Interviewer: One leucine on a strand of this target takes contacts from three greasy side chains of the starting binder. The target is crystallin gamma S, a structural protein of the eye lens, and the binder is a 92-residue minibinder built from helices. Here are the two sequences.
Target, crystallin gamma S: ISVTPYCSGAHYQHRIQIFEKGDFGGQMYESTEDCPSVMDEFHIREIHACKVLEGAWVFYEHPNFRGRQYLLEKGEYRKPVDWGAVSPTVQSFRCIVE
Starting binder: SDRRIFRIIGVLFEGMFRELAEAFKKGDKEKARELMKDYLEENKRVFTRFYKKNGPVLIKVFKYELKKIIDEEDRDLVDEMVQIFQEFLRQQ

Computed backbone of the complex, before any changes:
Amino acid sequence: ISVTPYCSGAHYQHRIQIFEKGDFGGQMYESTEDCPSVMDEFHIREIHACKVLEGAWVFYEHPNFRGRQYLLEKGEYRKPVDWGAVSPTVQSFRCIVE
Amino acid sequence: SDRRIFRIIGVLFEGMFRELAEAFKKGDKEKARELMKDYLEENKRVFTRFYKKNGPVLIKVFKYELKKIIDEEDRDLVDEMVQIFQEFLRQQ
């Protein structure tokens, strides 16, 4: 087994896990960078739960960081109402960099 | 940190100020007021949650950004729009 040095030294300043179903069910995807199109990257239109592991993030209802938005800080969100949404539609998201 | 708070505010308002700047370029002040009211209503949950933690900073940054895009002779408009924003937040 080989370990590359660049992987062992990395600290993710921004890390989020998104889930297709509520209560962290269904398929999970992880990202450490901006996602201008959730459909293009993950082939889904909705996020029903998520875990913000590092940093702060913004969810957007439309691609390219447009439309209604929601701020997510570190923590667990079992359903859309936990981040303030009435709809699970999320088509882009990005991290808030310092 | 204060820098993180400023970054969050910048991101949350980015879309609104882009549209306001375009309305002001065209001299359409009524459209600008309408755009702001619609944006605040569409995003009221995020602004309300953020305001409870960071109220004074939010108002300060909002006013500062408005002054960048509104001409000096129209400073009454800056005060009016800040007042609209403050009333919106107070009502939530």
Which leucine is it, and what surrounds it?

Designer: It is the target's L71. The binder's I8, on helix 1, and V46 and F50, on helix 3, all rest against it, and I8 also reaches the target's I96. Around that greasy patch the site turns polar and charged. On the binder, E14 pairs with the target's R94, Y39 hydrogen-bonds to Q69, and R7 lies against E98. One caution covers everything that follows: the structures and the binding outcomes are all computed from modelled complexes, and none of it is measured.

Interviewer: The first trial is R7A, on helix 1. Does this change make a weaker binder of the target?

Designer: No, a stronger one is predicted, so A7 joins the parent sequence. The old arginine lies against the target's E98. The alanine makes only light contact with I96, V97 and E98. Opposite charges should suit each other here, yet the model prefers the small side chain, perhaps because there is little room for a long one.

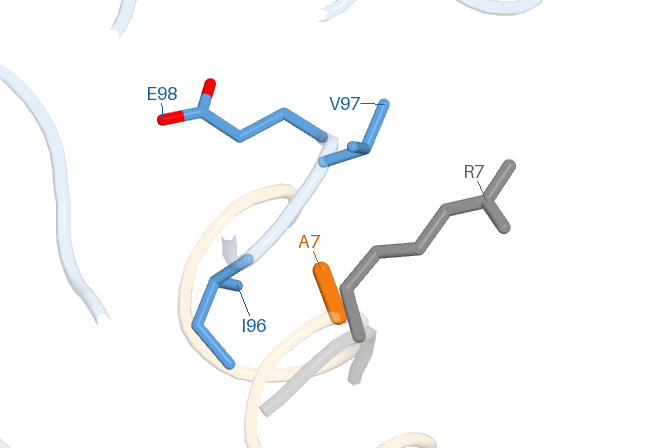
Close-up of R7A, with the old side chain in gray, the new one orange and the target's I96, V97 and E98 in blue. Throughout, dashed lines are the polar contacts of just the one model drawn; the text goes by what most predictions agree on, which may be fewer bonds.

Interviewer: Next to it is the residue that meets the leucine. Is I8F tolerated without loss of affinity?

Designer: No, a large loss of affinity is predicted, and I8 stays. F8 still touches the target's L71 and I96, just as isoleucine does. What goes missing is nearby: L12's backbone hydrogen bond to Q69 and R49's hydrogen bond to the backbone of W83. E42 gains a bond to the backbone of R68. The likely reading is that this spot is particular about side-chain shape, beyond simply wanting something greasy.

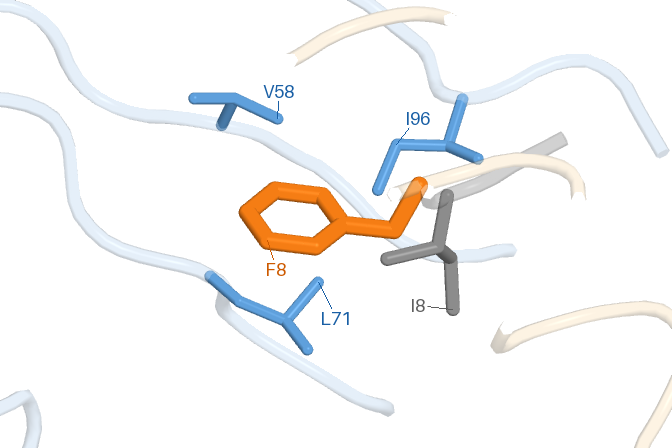
Close-up of I8F beside the target's V58, L71 and I96.

Interviewer: On helix 3, R49K keeps the positive charge. Is the variant a stronger or weaker binder than the parent sequence?

Designer: Neither; it is predicted to be about on par, and the parent sequence stands. R49 hydrogen-bonds to the backbone of the target's W83, while K49 holds no lasting contact. F50 also lets go of L71, and V11 picks up R94. The bond to W83 therefore looks dispensable, at least while those other contacts can shift.

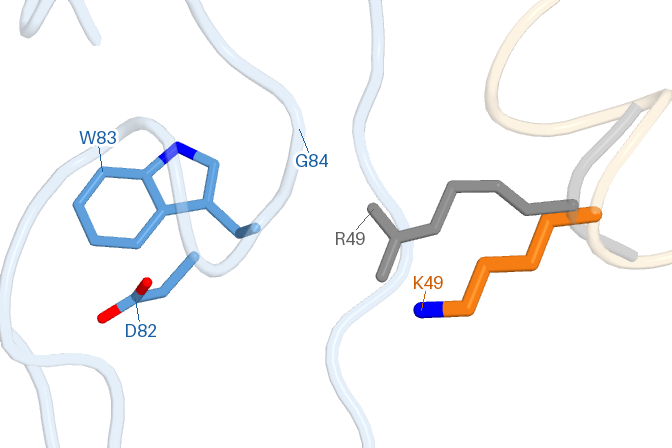
Close-up of R49K near the target's D82, W83 and G84.

Interviewer: Back to position 7, now alanine. Does A7L make a weaker binder?

Designer: Yes, weaker by prediction, so A7 remains. Leucine presses against the target's E98, where alanine only grazes it and its neighbors. Meanwhile R4 stops packing against E98, V11 leaves V58 and V46 leaves L71. A bulky greasy side chain facing an acid is a poor match, and here it seems to cost the binder contacts elsewhere.

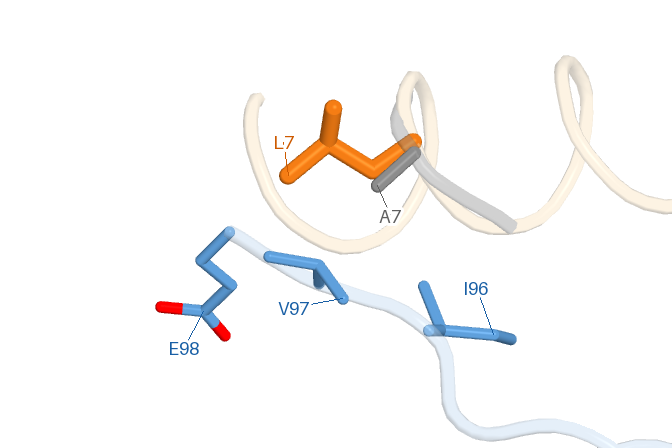
Close-up of A7L with the target's I96, V97 and E98.

Interviewer: E14V takes a charge off helix 1. Is it tolerated without loss of affinity?

Designer: No, affinity is predicted to drop, and E14 is kept. The glutamate forms a salt bridge with the target's R94. Valine has no charge to offer and merely brushes that arginine. V11 moves onto R94, but R49's bond to W83 and F50's contact with L71 disappear. Losing the charge pair is the simplest explanation.

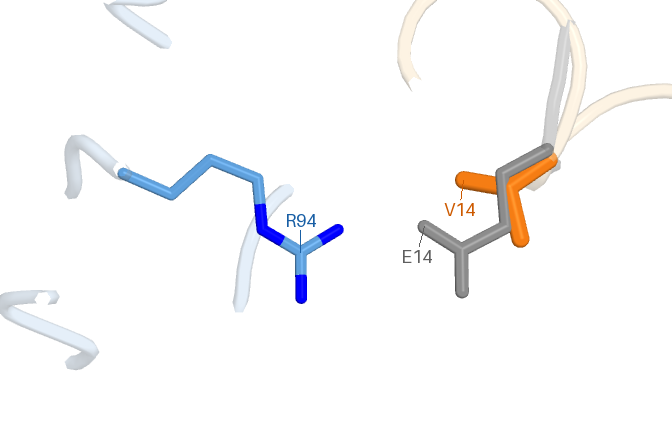
Close-up of E14V beside the target's R94.

Interviewer: G55P is at the start of the binder's helix 4. Is that variant stronger or weaker than the parent sequence?

Designer: Neither; the prediction is a near tie, so the glycine stays. Neither the binder's G55 nor P55 meets the target. The only shift is V11 settling against the target's R94, and it brings no clear benefit.

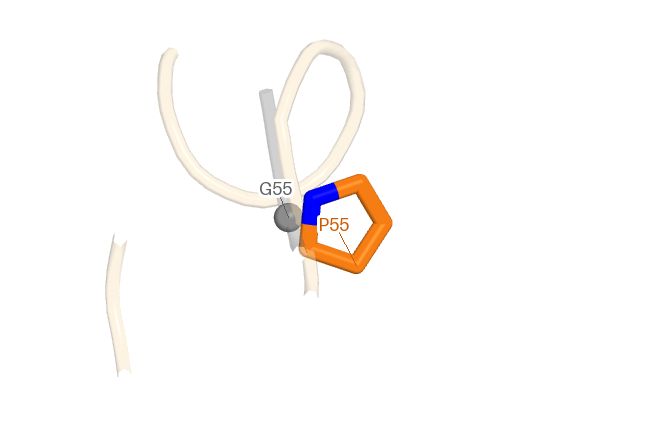
Close-up of G55P on the binder, where no target residue is close enough to be drawn.

Interviewer: E42M, on helix 2, swaps an acid for a greasy side chain next to an arginine. Does it make a weaker binder?

Designer: No, the prediction is a stronger one, and M42 joins A7 in the parent sequence. E42 lies against the target's R68 and bonds to it through its own backbone. M42 keeps both contacts and adds G67. Because the backbone makes that bond, changing the side chain need not break it. A long, uncharged side chain may simply cover this stretch better. V11 also gains R94, while R49's bond to W83 and F50's contact with L71 are lost.

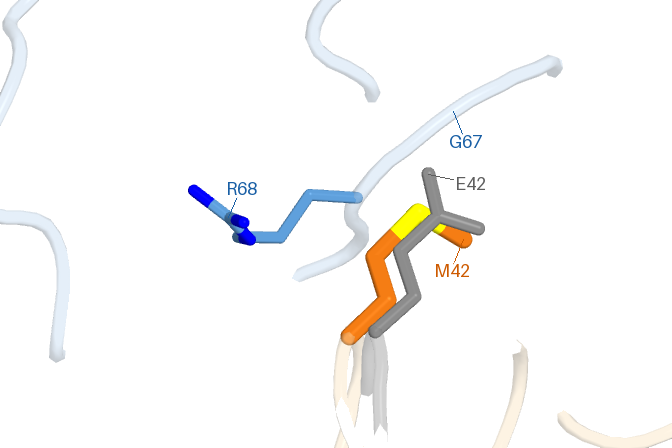
Close-up of E42M against the target's G67 and R68.

Interviewer: The next trial pairs two changes on helix 1, R4E and A7L. Is the pair tolerated without loss of affinity?

Designer: No, affinity is predicted to fall, and neither change is kept. R4 has a salt bridge with the target's E98; a glutamate there has the same charge as E98 and finds no lasting partner. L7 presses on E98 again. The whole pose shifts: R18 and E19 gain polar contacts with F65, R66 and G67, while Y39 loses Q69 and V11 loses V58 and R94. A7L is already predicted to hurt by itself, so the share owed to R4E stays unknown.

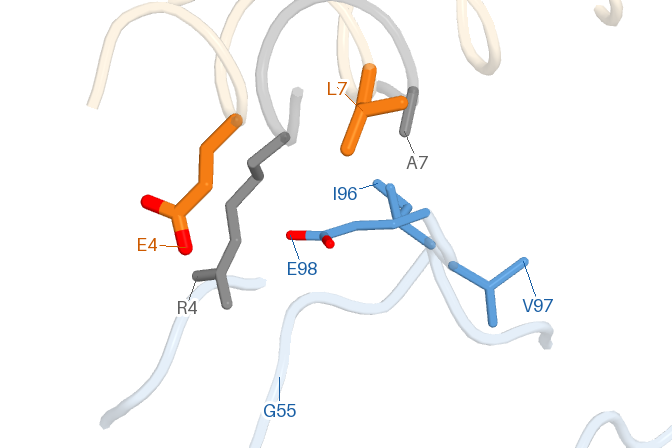
Close-up of R4E and A7L with the target's G55, I96, V97 and E98.

Interviewer: L12S puts a small polar residue in the middle of helix 1. Is the variant stronger or weaker than the parent sequence?

Designer: Much weaker, by prediction, so L12 stays. Leucine covers the target's Q69 and bonds to it through its backbone. The model can't place S12 reliably, so its new contacts can't be read. Serine is smaller and more polar, and probably gives up the greasy cover that leucine supplies.

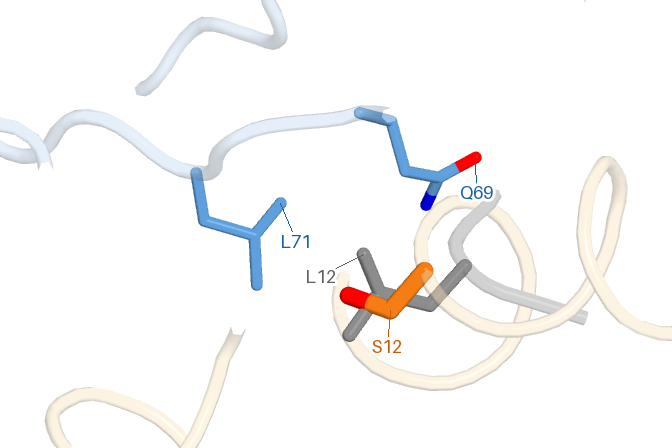
Close-up of L12S near the target's Q69 and L71.

Interviewer: N54G is in a binder loop. Does it make a weaker binder?

Designer: Yes, weaker is the prediction, and N54 remains. The contacts don't explain it. Neither asparagine nor glycine meets the target here, and the one recorded shift is a gain, a salt bridge between R4 and the target's E73.

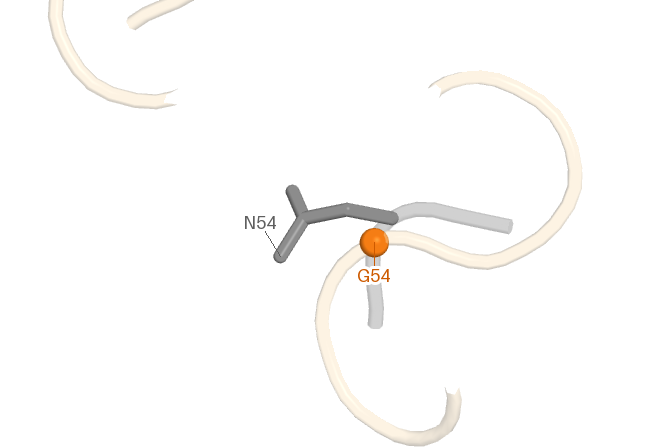
Close-up of N54G in the binder's loop, with no target residue close enough to be drawn.

Interviewer: Near the start of helix 1 there is R3H. Is it tolerated without loss of affinity?

Designer: Yes, it is tolerated, with predicted affinity about unchanged, and R3 stays in the parent sequence. Arginine and histidine alike only skim the target's E98. V46 picks up Y70, R49 regains its bond to W83 and F50 returns to L71, yet no gain follows. A side chain with so little contact probably has little to lose.

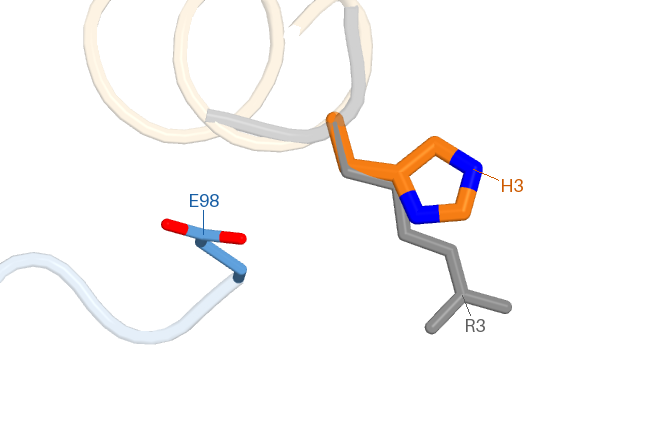
Close-up of R3H beside the target's E98.

Interviewer: Position 7 again, this time with a small polar residue. Is the A7S variant stronger or weaker than the parent sequence?

Designer: Neither; the two are predicted to be about level, and A7 is kept. Serine's side chain hydrogen-bonds to the backbone of the target's V97, where alanine has only a light touch. F50 also returns to L71. Serine is nearly as small as alanine, which may be why it does no harm, but the extra bond brings no visible advantage.

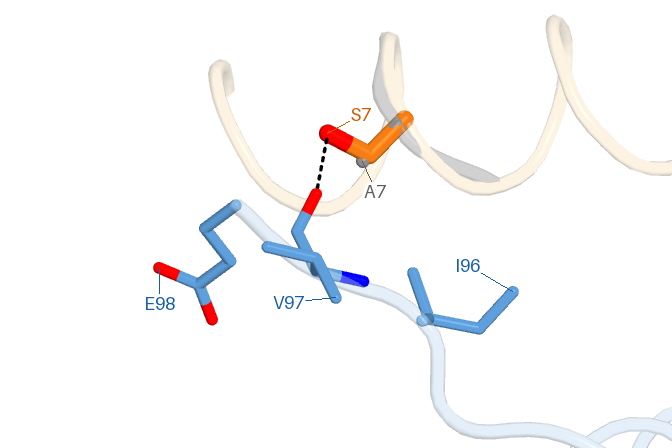
Close-up of A7S with the target's I96, V97 and E98.

Interviewer: S1H is at the very first residue. Does it make a weaker binder?

Designer: No, predicted binding is about unchanged, so S1 stays. Serine just reaches the target's E98, and histidine keeps no contact at all. R49's bond to W83 and F50's contact with L71 come back, again without a clear effect. This end of the chain seems to matter little.

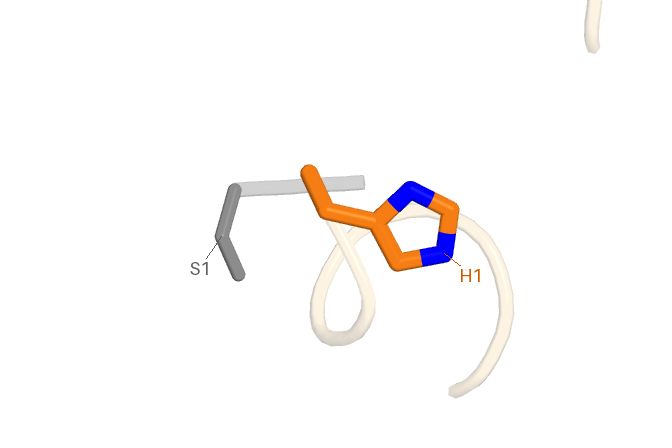
Close-up of S1H, the old binder laid onto the new pose, with no target residue close enough to be drawn.

Interviewer: I8L is about the gentlest swap position 8 can be given. Is it tolerated without loss of affinity?

Designer: No, a large loss is predicted, and I8 holds its place. L8 meets the same two target residues, L71 and I96. The recorded difference is that L12 no longer packs against Q69. Leucine and isoleucine have the same size and greasiness and differ only in branching, so shape is the likeliest cause.

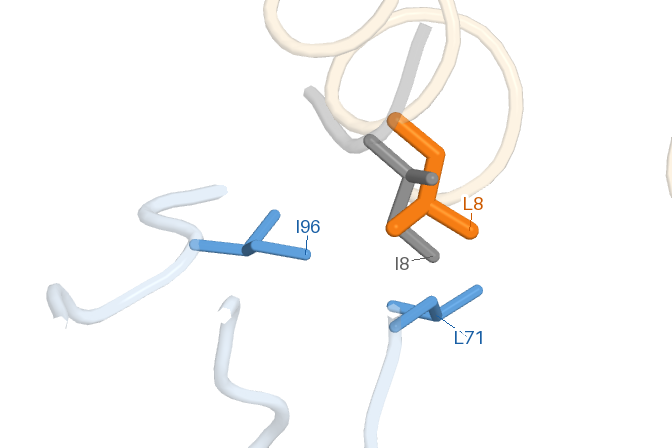
Close-up of I8L with the target's L71 and I96.

Interviewer: I8Y adds a ring and a hydroxyl at the same position. Is that variant stronger or weaker than the parent sequence?

Designer: Far weaker, the model predicts, so the isoleucine survives again. On paper Y8 does more: it touches the target's A56, L71, E73 and I96, and hydrogen-bonds to E73. But the pose shifts, V11 loses R94, and M42 loses both G67 and its backbone bond to R68. Extra contacts at one residue seem not to repay a disturbed neighborhood.

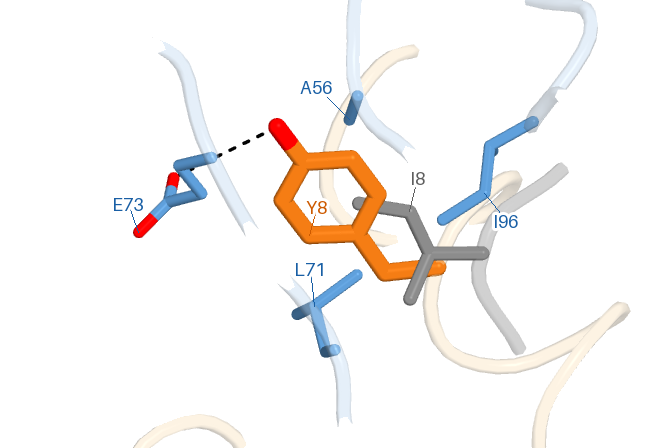
Close-up of I8Y with the target's A56, L71, E73 and I96.

Interviewer: Another pair, R18Y on helix 1 with Y39F on helix 2. Do they make a weaker binder together?

Designer: Yes, much weaker by prediction, and both original residues stay. R18 sits near the target's R66, like charge beside like, and Y18 finds no lasting contact. Y39 hydrogen-bonds to Q69; phenylalanine lacks the hydroxyl and only skims it. R4 gains a salt bridge with E73 and L12 gains V58, which isn't enough. The lost hydrogen bond is a plausible cause, but nothing separates the two changes.

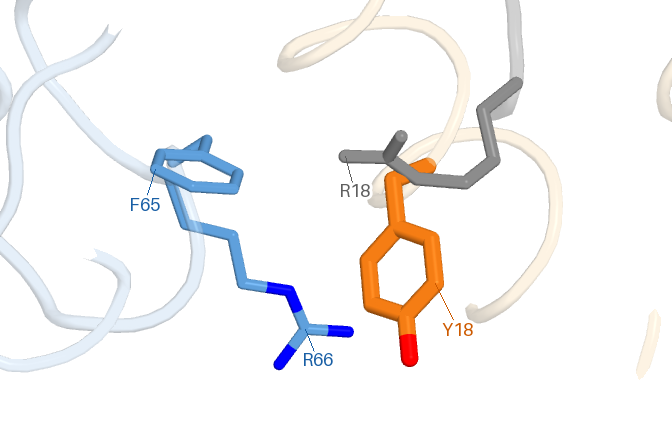
Close-up of R18Y near the target's F65 and R66.

Interviewer: A7V tries a mid-sized greasy residue at position 7. Is it tolerated without loss of affinity?

Designer: No, a loss is predicted, and alanine stays. V7 packs against the target's E98, much as leucine does, and V11 again lets go of V58. F50 gains L71 without rescuing the result. Bulk at this position looks unwelcome even in a modest dose.

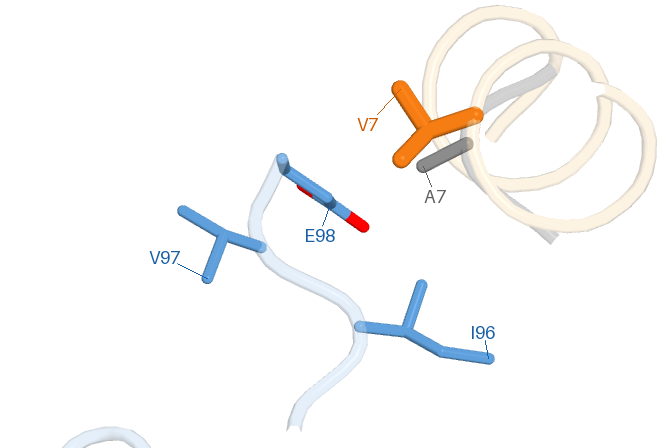
Close-up of A7V with the target's I96, V97 and E98.

Interviewer: Now I5L on helix 1 together with P56K on helix 4. Is this variant stronger or weaker than the parent sequence?

Designer: Stronger, the model predicts, and both changes are carried forward. Neither residue meets the target before or after, so any effect must be indirect. The pose shifts: R18 bonds to the backbone of F65, E19 forms a salt bridge with R66, and Y39 trades Q69 for the backbone of G67. V11 gives up V58 and R94. Those new polar contacts may account for the gain, but the credit can't be divided between the two changes.

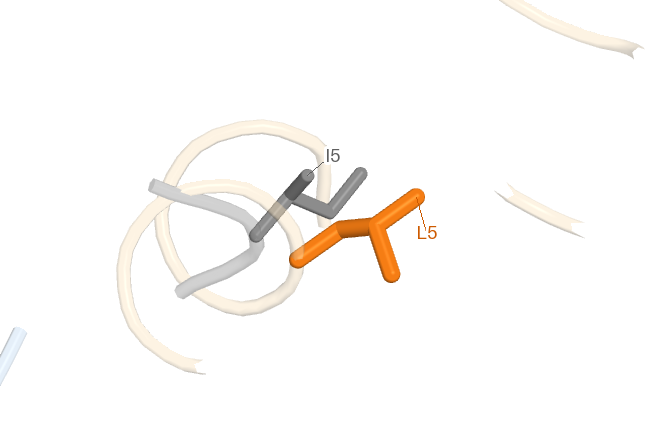
Close-up of I5L on helix 1, with no target residue close enough to be drawn.

Interviewer: Where does that leave the design?

Designer: That last variant is the best overall, and it is predicted to bind far better than the start. It carries R7A, E42M, I5L and P56K.
Final binder: SDRRLFAIIGVLFEGMFRELAEAFKKGDKEKARELMKDYLEMNKRVFTRFYKKNGKVLIKVFKYELKKIIDEEDRDLVDEMVQIFQEFLRQQ

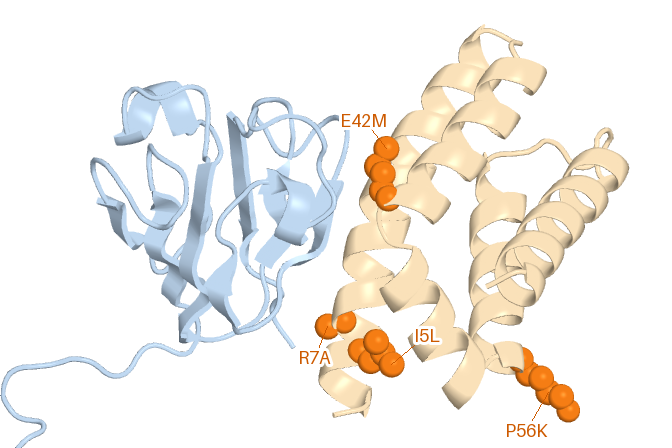
The whole final complex, target in pale blue and binder in pale orange, with the side chains that differ from the start shown as orange spheres.

Interviewer: So what does this target want from a binder?

Designer: The predictions favor a greasy center with charges matched around it. Position 8 should be isoleucine, set against the target's L71 and I96; phenylalanine, leucine and tyrosine are all predicted to be far worse. Position 12 wants leucine, over V58 and Q69 in the final model, and serine is a poor replacement. Position 7 wants something small: alanine or serine, not valine, leucine or the original arginine.

Interviewer: And the charged rim?

Designer: Keep an acid at position 14 for the target's R94. In the final model E19 and E22 both pair with R66, and R4 pairs with E98. Those pairings make chemical sense, but no trial tests E19 or E22, and R4E is seen only alongside a harmful partner. At position 42 a long, uncharged methionine beside R68 is favored over glutamate. Keeping R18 and Y39 is prudent, since changing both is predicted to be very costly, though which one matters more is open.

Interviewer: What should a designer avoid?

Designer: Bulk at position 7, any of the tested swaps at position 8, and the loss of the acid at 14. Avoid judging a change by its own contacts alone, too: I8Y gains several and is still predicted to fail. Positions away from the target aren't automatically free either. G55P looks neutral, N54G is predicted to hurt, and I5L with P56K is predicted to help, all without touching the target.